# Side-chain swaps in a nanobody against a Fusarium falciforme secreted protein

This site on a small secreted protein from Fusarium falciforme posed a problem of polar recognition. Its helices and loops offered aspartates, amides and exposed backbone, but little hydrophobic bulk, so a binder had to replace the hydrogen bonds these groups would otherwise make with water. All structures and binding effects described here were computed, not measured.

Target: MHLIKSILFASLAACSTAMPSRRQTNVLQVQDYAQFQISDGVAGNALQEVAEKFPVEQFRANLAGVSQQDLEILKAARETAEAAETDAGGFNDAIAQVGEDSDDGKALQTGKIKNKVLKLELQVLALQIEQAQGDDNQEKIDEEQQKLDKNVATDKESAGDQSQSVNFQGSSQP

Starting nanobody: DVQLVESGGGLVQPGGSLRLSCAASESISGIYRMAWYRQGPGEQRELVAVIRLSGSINYADSVKGRFTISRDNAKNMVYLLMSNLRPEDTAVYYCNRGPFGPWGQGTQVTVSS

Backbone model:
Amino acid sequence: MHLIKSILFASLAACSTAMPSRRQTNVLQVQDYAQFQISDGVAGNALQEVAEKFPVEQFRANLAGVSQQDLEILKAARETAEAAETDAGGFNDAIAQVGEDSDDGKALQTGKIKNKVLKLELQVLALQIEQAQGDDNQEKIDEEQQKLDKNVATDKESAGDQSQSVNFQGSSQP
Amino acid sequence: DVQLVESGGGLVQPGGSLRLSCAASESISGIYRMAWYRQGPGEQRELVAVIRLSGSINYADSVKGRFTISRDNAKNMVYLLMSNLRPEDTAVYYCNRGPFGPWGQGTQVTVSS
């Protein structure tokens, strides 16, 4: 209706500046936690390591076009990263078992921070995709971004420290 | 998951020696902590030895001076050299990076009294 009025104004082709985005082809596959975790090695580059495991830049270049399957895989990966922290056999369990103050516990705590960066980056990305596809997520995005920034800073402060992952049984299966 | 396959167990007399091997399916050069555990009949699984990328090693008190853990990152192998074996060393021995599973099949060591 007011597109006709906007056609008069047609340069208001503001409607055309909101052109529907085409969904891209699926680019993610279901992976086990062992394949996408970033907690082995050393601290200091966790955010870059997430970008090596997931095509974060590609998705952010066209958030509206991310396929439903890729979004569901991202969300499942985020949930598995969270479970790797809190569930049986995860980081909290392993740290308690080996001793928080031990060298092994310190390496696991470093790995836990890197795992939080993984979880939070995937969560922010998924919220951004959903927002570009119609949801109102800005308040939640801002909240999770603040948590992400804190954990990225902690990872950078620990640069070069030994980091240890866990044998966690989970996957990015939606 | 990095799969870990234990081997080298067997039946030995007290005072004997065995060398256990743990073959990893993927590189262990980025894995900070590797360890041997054992579980005797009716017992809880217990930590035997730990080796870290830093070179730091720890042993359970019951095996100090008799067992030697080592790792060869280039071959993706972890070893446990067991000397002066005793009947109480009888157990299934497991290699793992952490204190929780999944666990492999393990390798049985039996020390006859």

Numbering runs sequentially along each chain, without an antibody scheme. Each mutant was built from and compared with the incumbent, the best design up to that point.

## L53Y+R97Y+P99D

The complex with L53Y+R97Y+P99D was predicted to be far looser than with the starting design, and no reliable pose emerged. In CDR3, Arg97 had formed a salt bridge with target Asp40, and Pro99 had rested on target Gln97 and Val98. Leu53 in CDR2 had only grazed target Gln162. Trading a cation for an anion near an acidic surface plausibly hurt, though no swap was isolated.

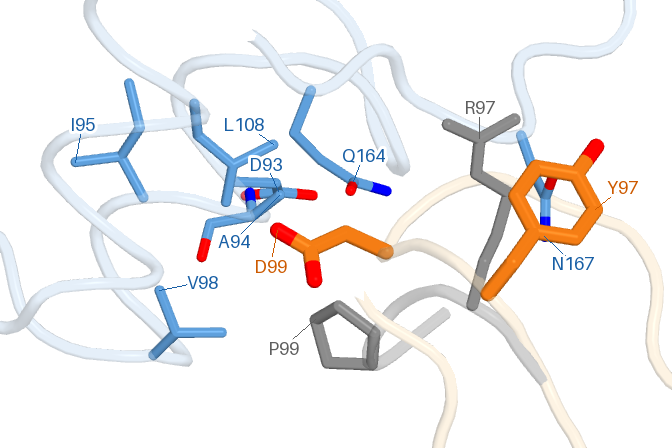
P99D and R97Y overlaid on the earlier pose near target Ala94, Val98 and Asn167, with old side chains gray, new ones orange and target residues blue. These views use one predicted model apiece and draw its polar contacts as dashes; the text counts only contacts that most of the models share.

## R33S

R33S was predicted to be strongly affinity-enhancing, and this mutant became the incumbent. In CDR1, Ser33 replaced the arginine's salt bridge to target Asp104 with a hydrogen bond and kept the backbone bond to target Gln164. The binder's Arg52 gained packing against Asp104, and its Arg97 a backbone bond to Gln164. The smaller residue may have let its neighbors settle, but the contacts did not explain so large a gain.

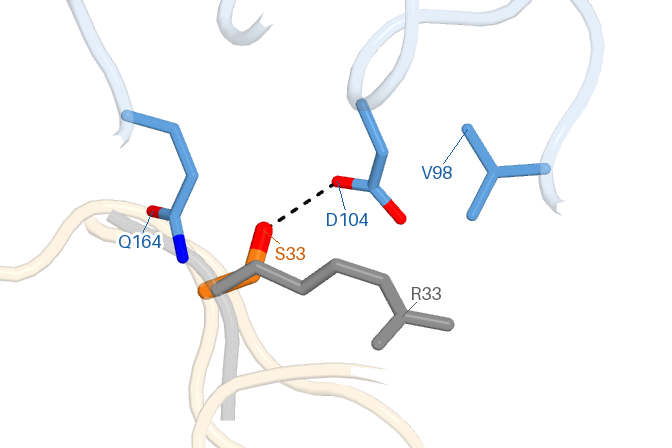
R33S beside target Val98, Asp104 and Gln164.

## G30E+Y32F+V50I

G30E+Y32F+V50I was predicted to weaken binding greatly, leaving the pose unresolved. In CDR1, Gly30 had bonded backbone to backbone with target Gly41, while Tyr32 had lain against target Ala107, Gln162 and Gln164. Val50 in CDR2 had hardly reached target Asp104. A glutamate near target Asp40 may have been repelled.

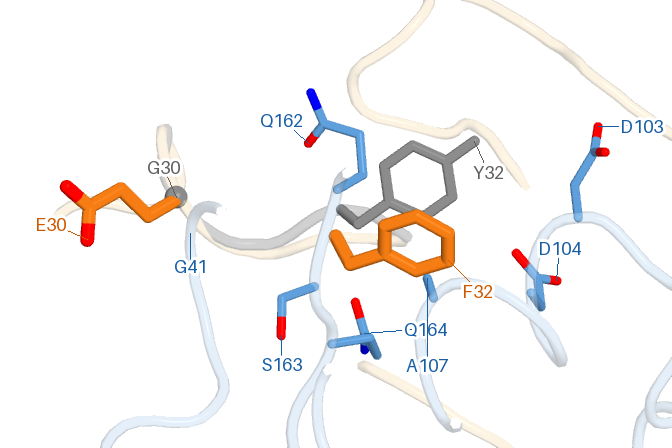
Y32F and G30E overlaid on the earlier pose near target Gly41, Ala107 and Gln164.

## S33N+F100L+P102V

With S33N+F100L+P102V, the complex was expected to form far less readily, and its geometry was uncertain. In CDR3, Phe100 had covered target Gly89, Asp93, Ala94 and Gln97, and Pro102 had met target Asn167 and Gln169. Leucine may have covered that patch less well than a flat ring, although Ser33's hydrogen-bonding hydroxyl was replaced too.

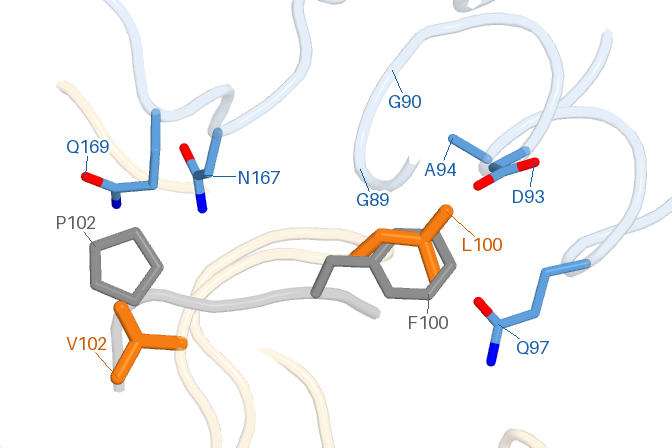
F100L and P102V near target Asp93, Ala94, Gln97 and Gln169.

## Y32H+N96S+P102W

Y32H+N96S+P102W was likely a major setback, with no dependable placement computed. It shrank the ring against target Ala107, shortened the CDR3 residue that had hydrogen-bonded to target Asn167, and put a bulky indole where Pro102 had met target Gln169. Any of these could have spoiled the fit.

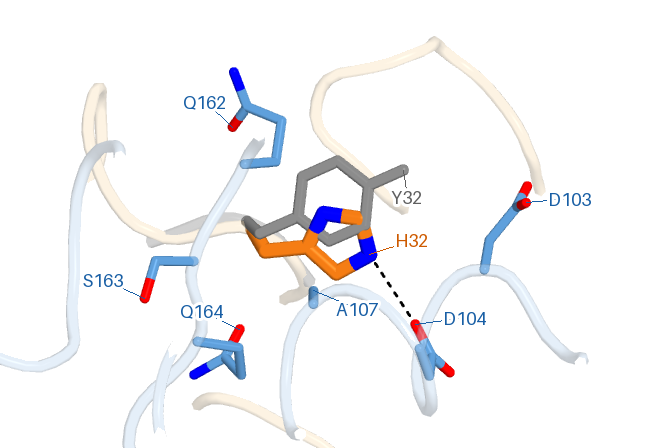
Y32H among target Ala107, Gln162 and Gln164.

## S33R+L53R+F100Y

S33R+L53R+F100Y gave a much looser predicted complex and no trustworthy pose. The arginines replaced Ser33, which had bonded to target Asp104, and Leu53, at the edge of the interface. Tyr100 added a hydroxyl to the ring lying on target Asp93 and Ala94, perhaps where it had no partner, but its effect could not be separated.

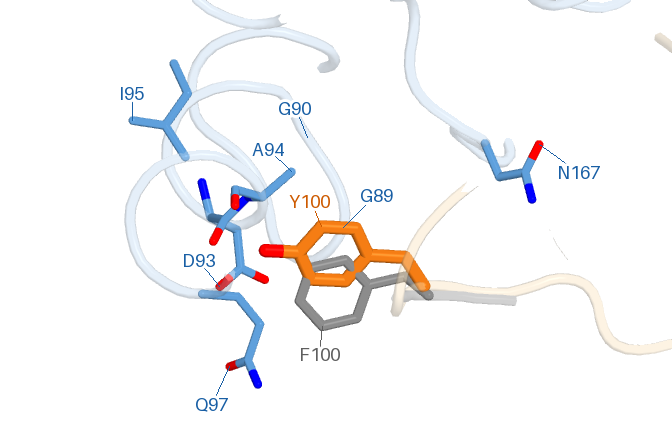
F100Y overlaid on the earlier pose near target Gly89, Asp93 and Ala94.

## G30N+Y32K+F100L

G30N+Y32K+F100L was predicted to be strongly affinity-reducing, and the binder could not be placed reliably. It added a side chain beside target Gly41 and removed the aromatic rings that had faced target Ala107 and Ala94. Flexible lysine and smaller leucine may have been poor substitutes for those broad surfaces.

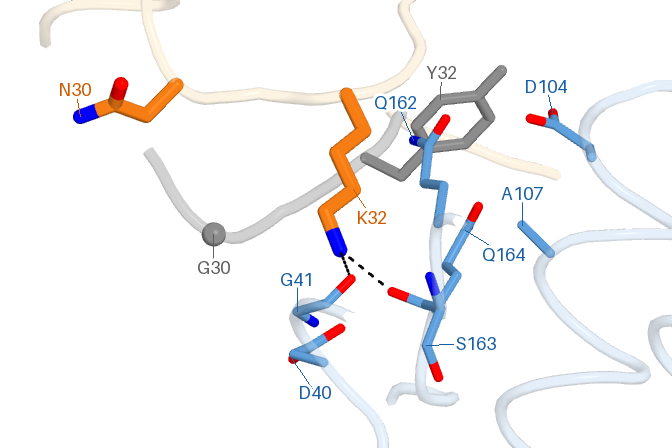
Y32K and G30N near target Gly41, Ala107 and Gln164.

## N96Y

N96Y sharply weakened predicted binding and left the pose in doubt. Asn96 had hydrogen-bonded to target Asn167. As the only swap, tyrosine accounted for the loss, perhaps because its bulk crowded the base of CDR3.

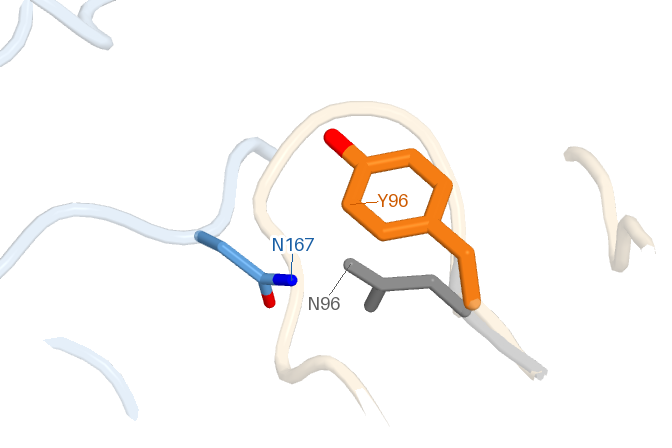
N96Y overlaid on the earlier pose beside target Asn167.

## G30E+S33K+P102T

After G30E+S33K+P102T, the complex was expected to form much less readily, and no clear arrangement was found. Lysine could in principle have paired with target Asp104, as Ser33 had through its hydroxyl. However, Glu30 again brought negative charge near target Asp40, and Thr102 removed the proline ring that had met target Gln169.

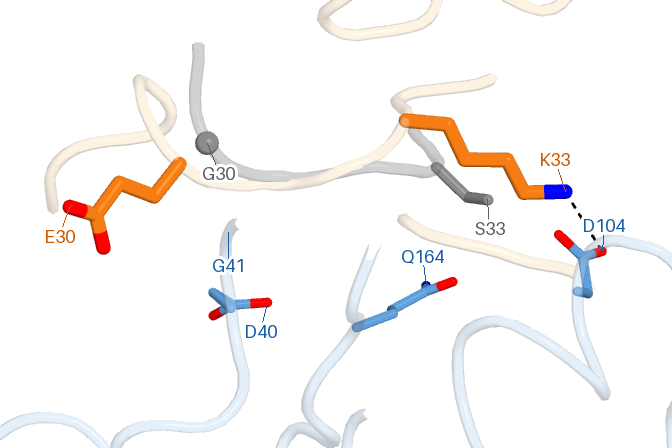
S33K and G30E near target Asp40, Gly41 and Asp104.

## G30N+Y32P+S33R

G30N+Y32P+S33R was likely a large step backward, with no credible pose computed. Tyr32 had supplied both a ring and a backbone bond to target Gln164. Proline lacks that ring and a backbone NH, and it may have distorted CDR1, obscuring whatever Asn30 and Arg33 did near target Gly41 and Asp104.

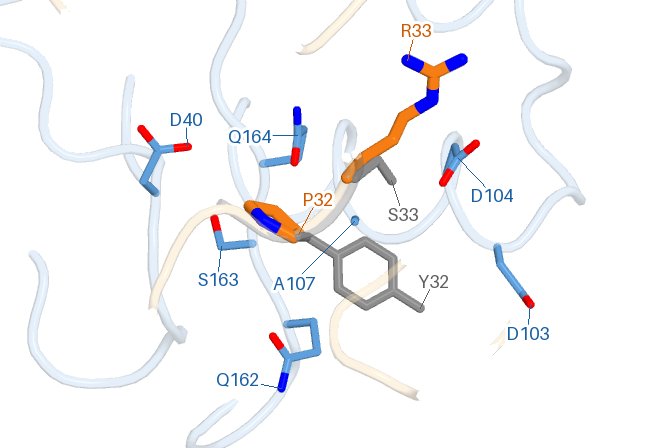
Y32P and S33R overlaid on the earlier pose near target Asp104, Ala107 and Gln164.

## Y32F+S33R+S54T

The complex with Y32F+S33R+S54T was predicted to be tighter, and this mutant became the incumbent. Phe32 kept all of the tyrosine's contacts, suggesting that the hydroxyl was dispensable. Arg33 restored the salt bridge to target Asp104, while Thr54 in CDR2, like the serine before it, made no lasting contact.

Elsewhere, Pro99 gained packing against target Ala94, and Arg97 lost its backbone bond to target Gln164 and its packing against target Ser165. Since removing Arg33 had earlier helped, its value probably depended on the accompanying swaps.

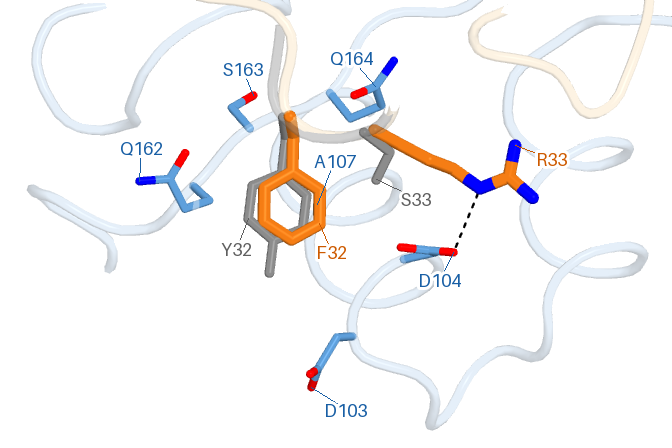
Y32F and S33R beside target Asp104, Ala107, Gln162 and Gln164.

## R97H

R97H was predicted to be severely affinity-reducing, with no settled pose. Arg97 had paired with target Asp40 and leaned on target Asn167. Histidine is shorter and mostly uncharged at neutral pH, so this lone swap suggested that both reach and charge mattered.

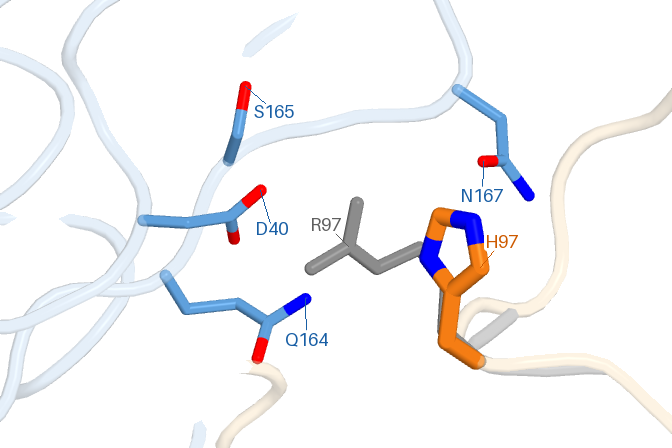
R97H overlaid on the earlier pose near target Asp40, Ser165 and Asn167.

## F32Y+R97N+P102Q

F32Y+R97N+P102Q was predicted to weaken binding greatly, and the binder's position was uncertain. Tyrosine had already been accommodated at binder position 32, whereas Asn97 could not form the salt bridge to target Asp40. That made R97N the likelier cause, though losing Pro102 against target Gln169 may have contributed.

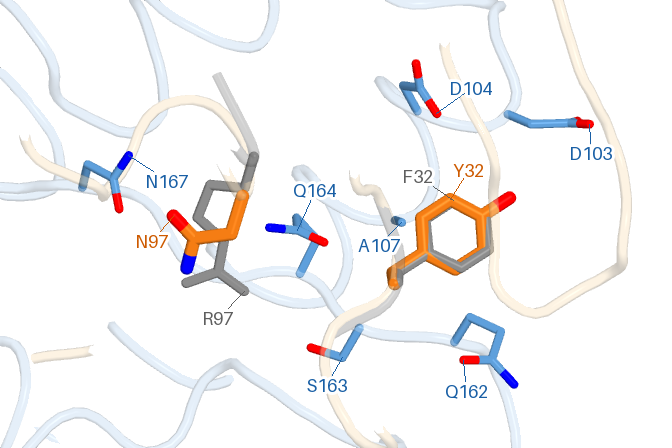
F32Y and R97N overlaid on the earlier pose near target Ala107, Gln164 and Asn167.

## G98N

With G98N, the complex was expected to form far less readily, and no convincing pose appeared. Gly98 in CDR3 had only brushed target Asn167, so the contacts did not explain the loss.

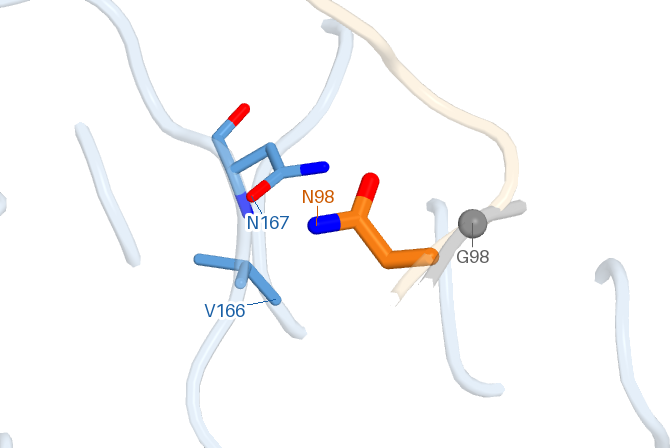
G98N overlaid on the earlier pose beside target Val166 and Asn167.

## G30N+L53R+G98N

G30N+L53R+G98N was likely an improvement in computed binding, and it became the incumbent. Asn30 kept the backbone bond to target Gly41 and added packing there. Arg53 reached Gly41 too and hydrogen-bonded to target Gln162, which leucine had scarcely met. Asn98 lay against target Val166 and Asn167 and bonded to the latter's backbone.

The binder's Val2 gained a backbone bond to Asn167, while its Asn96 and Phe100 lost their bonds to that residue. Thr54 and Arg97 gained packing against target Gln162 and Ser165, respectively. Each swap had appeared in a losing mutant, G98N on its own, so the benefit seemed to depend on the combination.

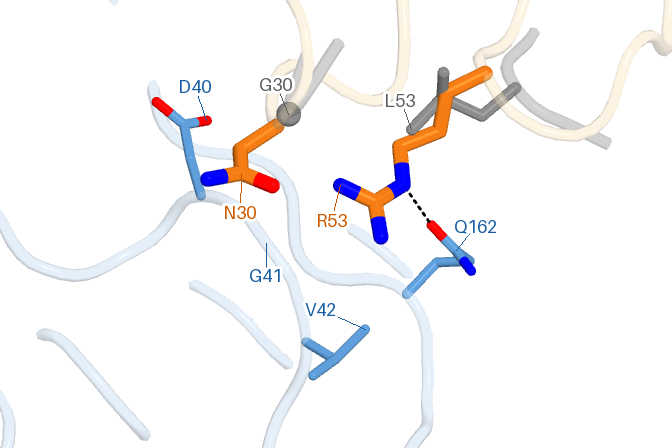
G30N and L53R beside target Asp40, Gly41 and Gln162.

## The resulting design and the site's preferences

The best design overall carried G30N+Y32F+L53R+S54T+G98N. It was predicted to bind far better than the starting nanobody, with a confidently modelled interface.

Final nanobody: DVQLVESGGGLVQPGGSLRLSCAASESISNIFRMAWYRQGPGEQRELVAVIRRTGSINYADSVKGRFTISRDNAKNMVYLLMSNLRPEDTAVYYCNRNPFGPWGQGTQVTVSS

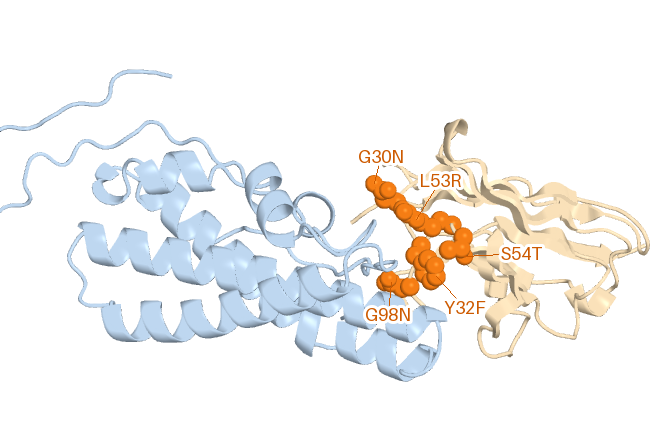
The whole final complex, with the target pale blue, the binder pale orange and side chains that differ from the start as orange spheres.

The predictions favored arginines facing the target's aspartates: Arg97 at Asp40, and Arg52 and Arg33 at Asp104, although serine also served well at binder position 33. They favored aromatic rings at binder position 32, against target Ala107, Gln162 and Gln164, and at position 100, against target Asp93, Ala94 and Gln97. The binder's Pro99 and Pro102 supplied compact packing. Asn30, Arg53 and Asn98 were favored as a set, engaging the target's loops at Gly41, Gln162 and Asn167.

The clearest things to avoid were shortening and neutralizing Arg97, putting tyrosine at binder position 96, and introducing Asn98 alone. Acidic residues at binder positions 30 and 99, nonaromatic residues at 32, and replacements for Phe100 or Pro102 also fared badly in the predictions, but were only ever tested alongside other swaps.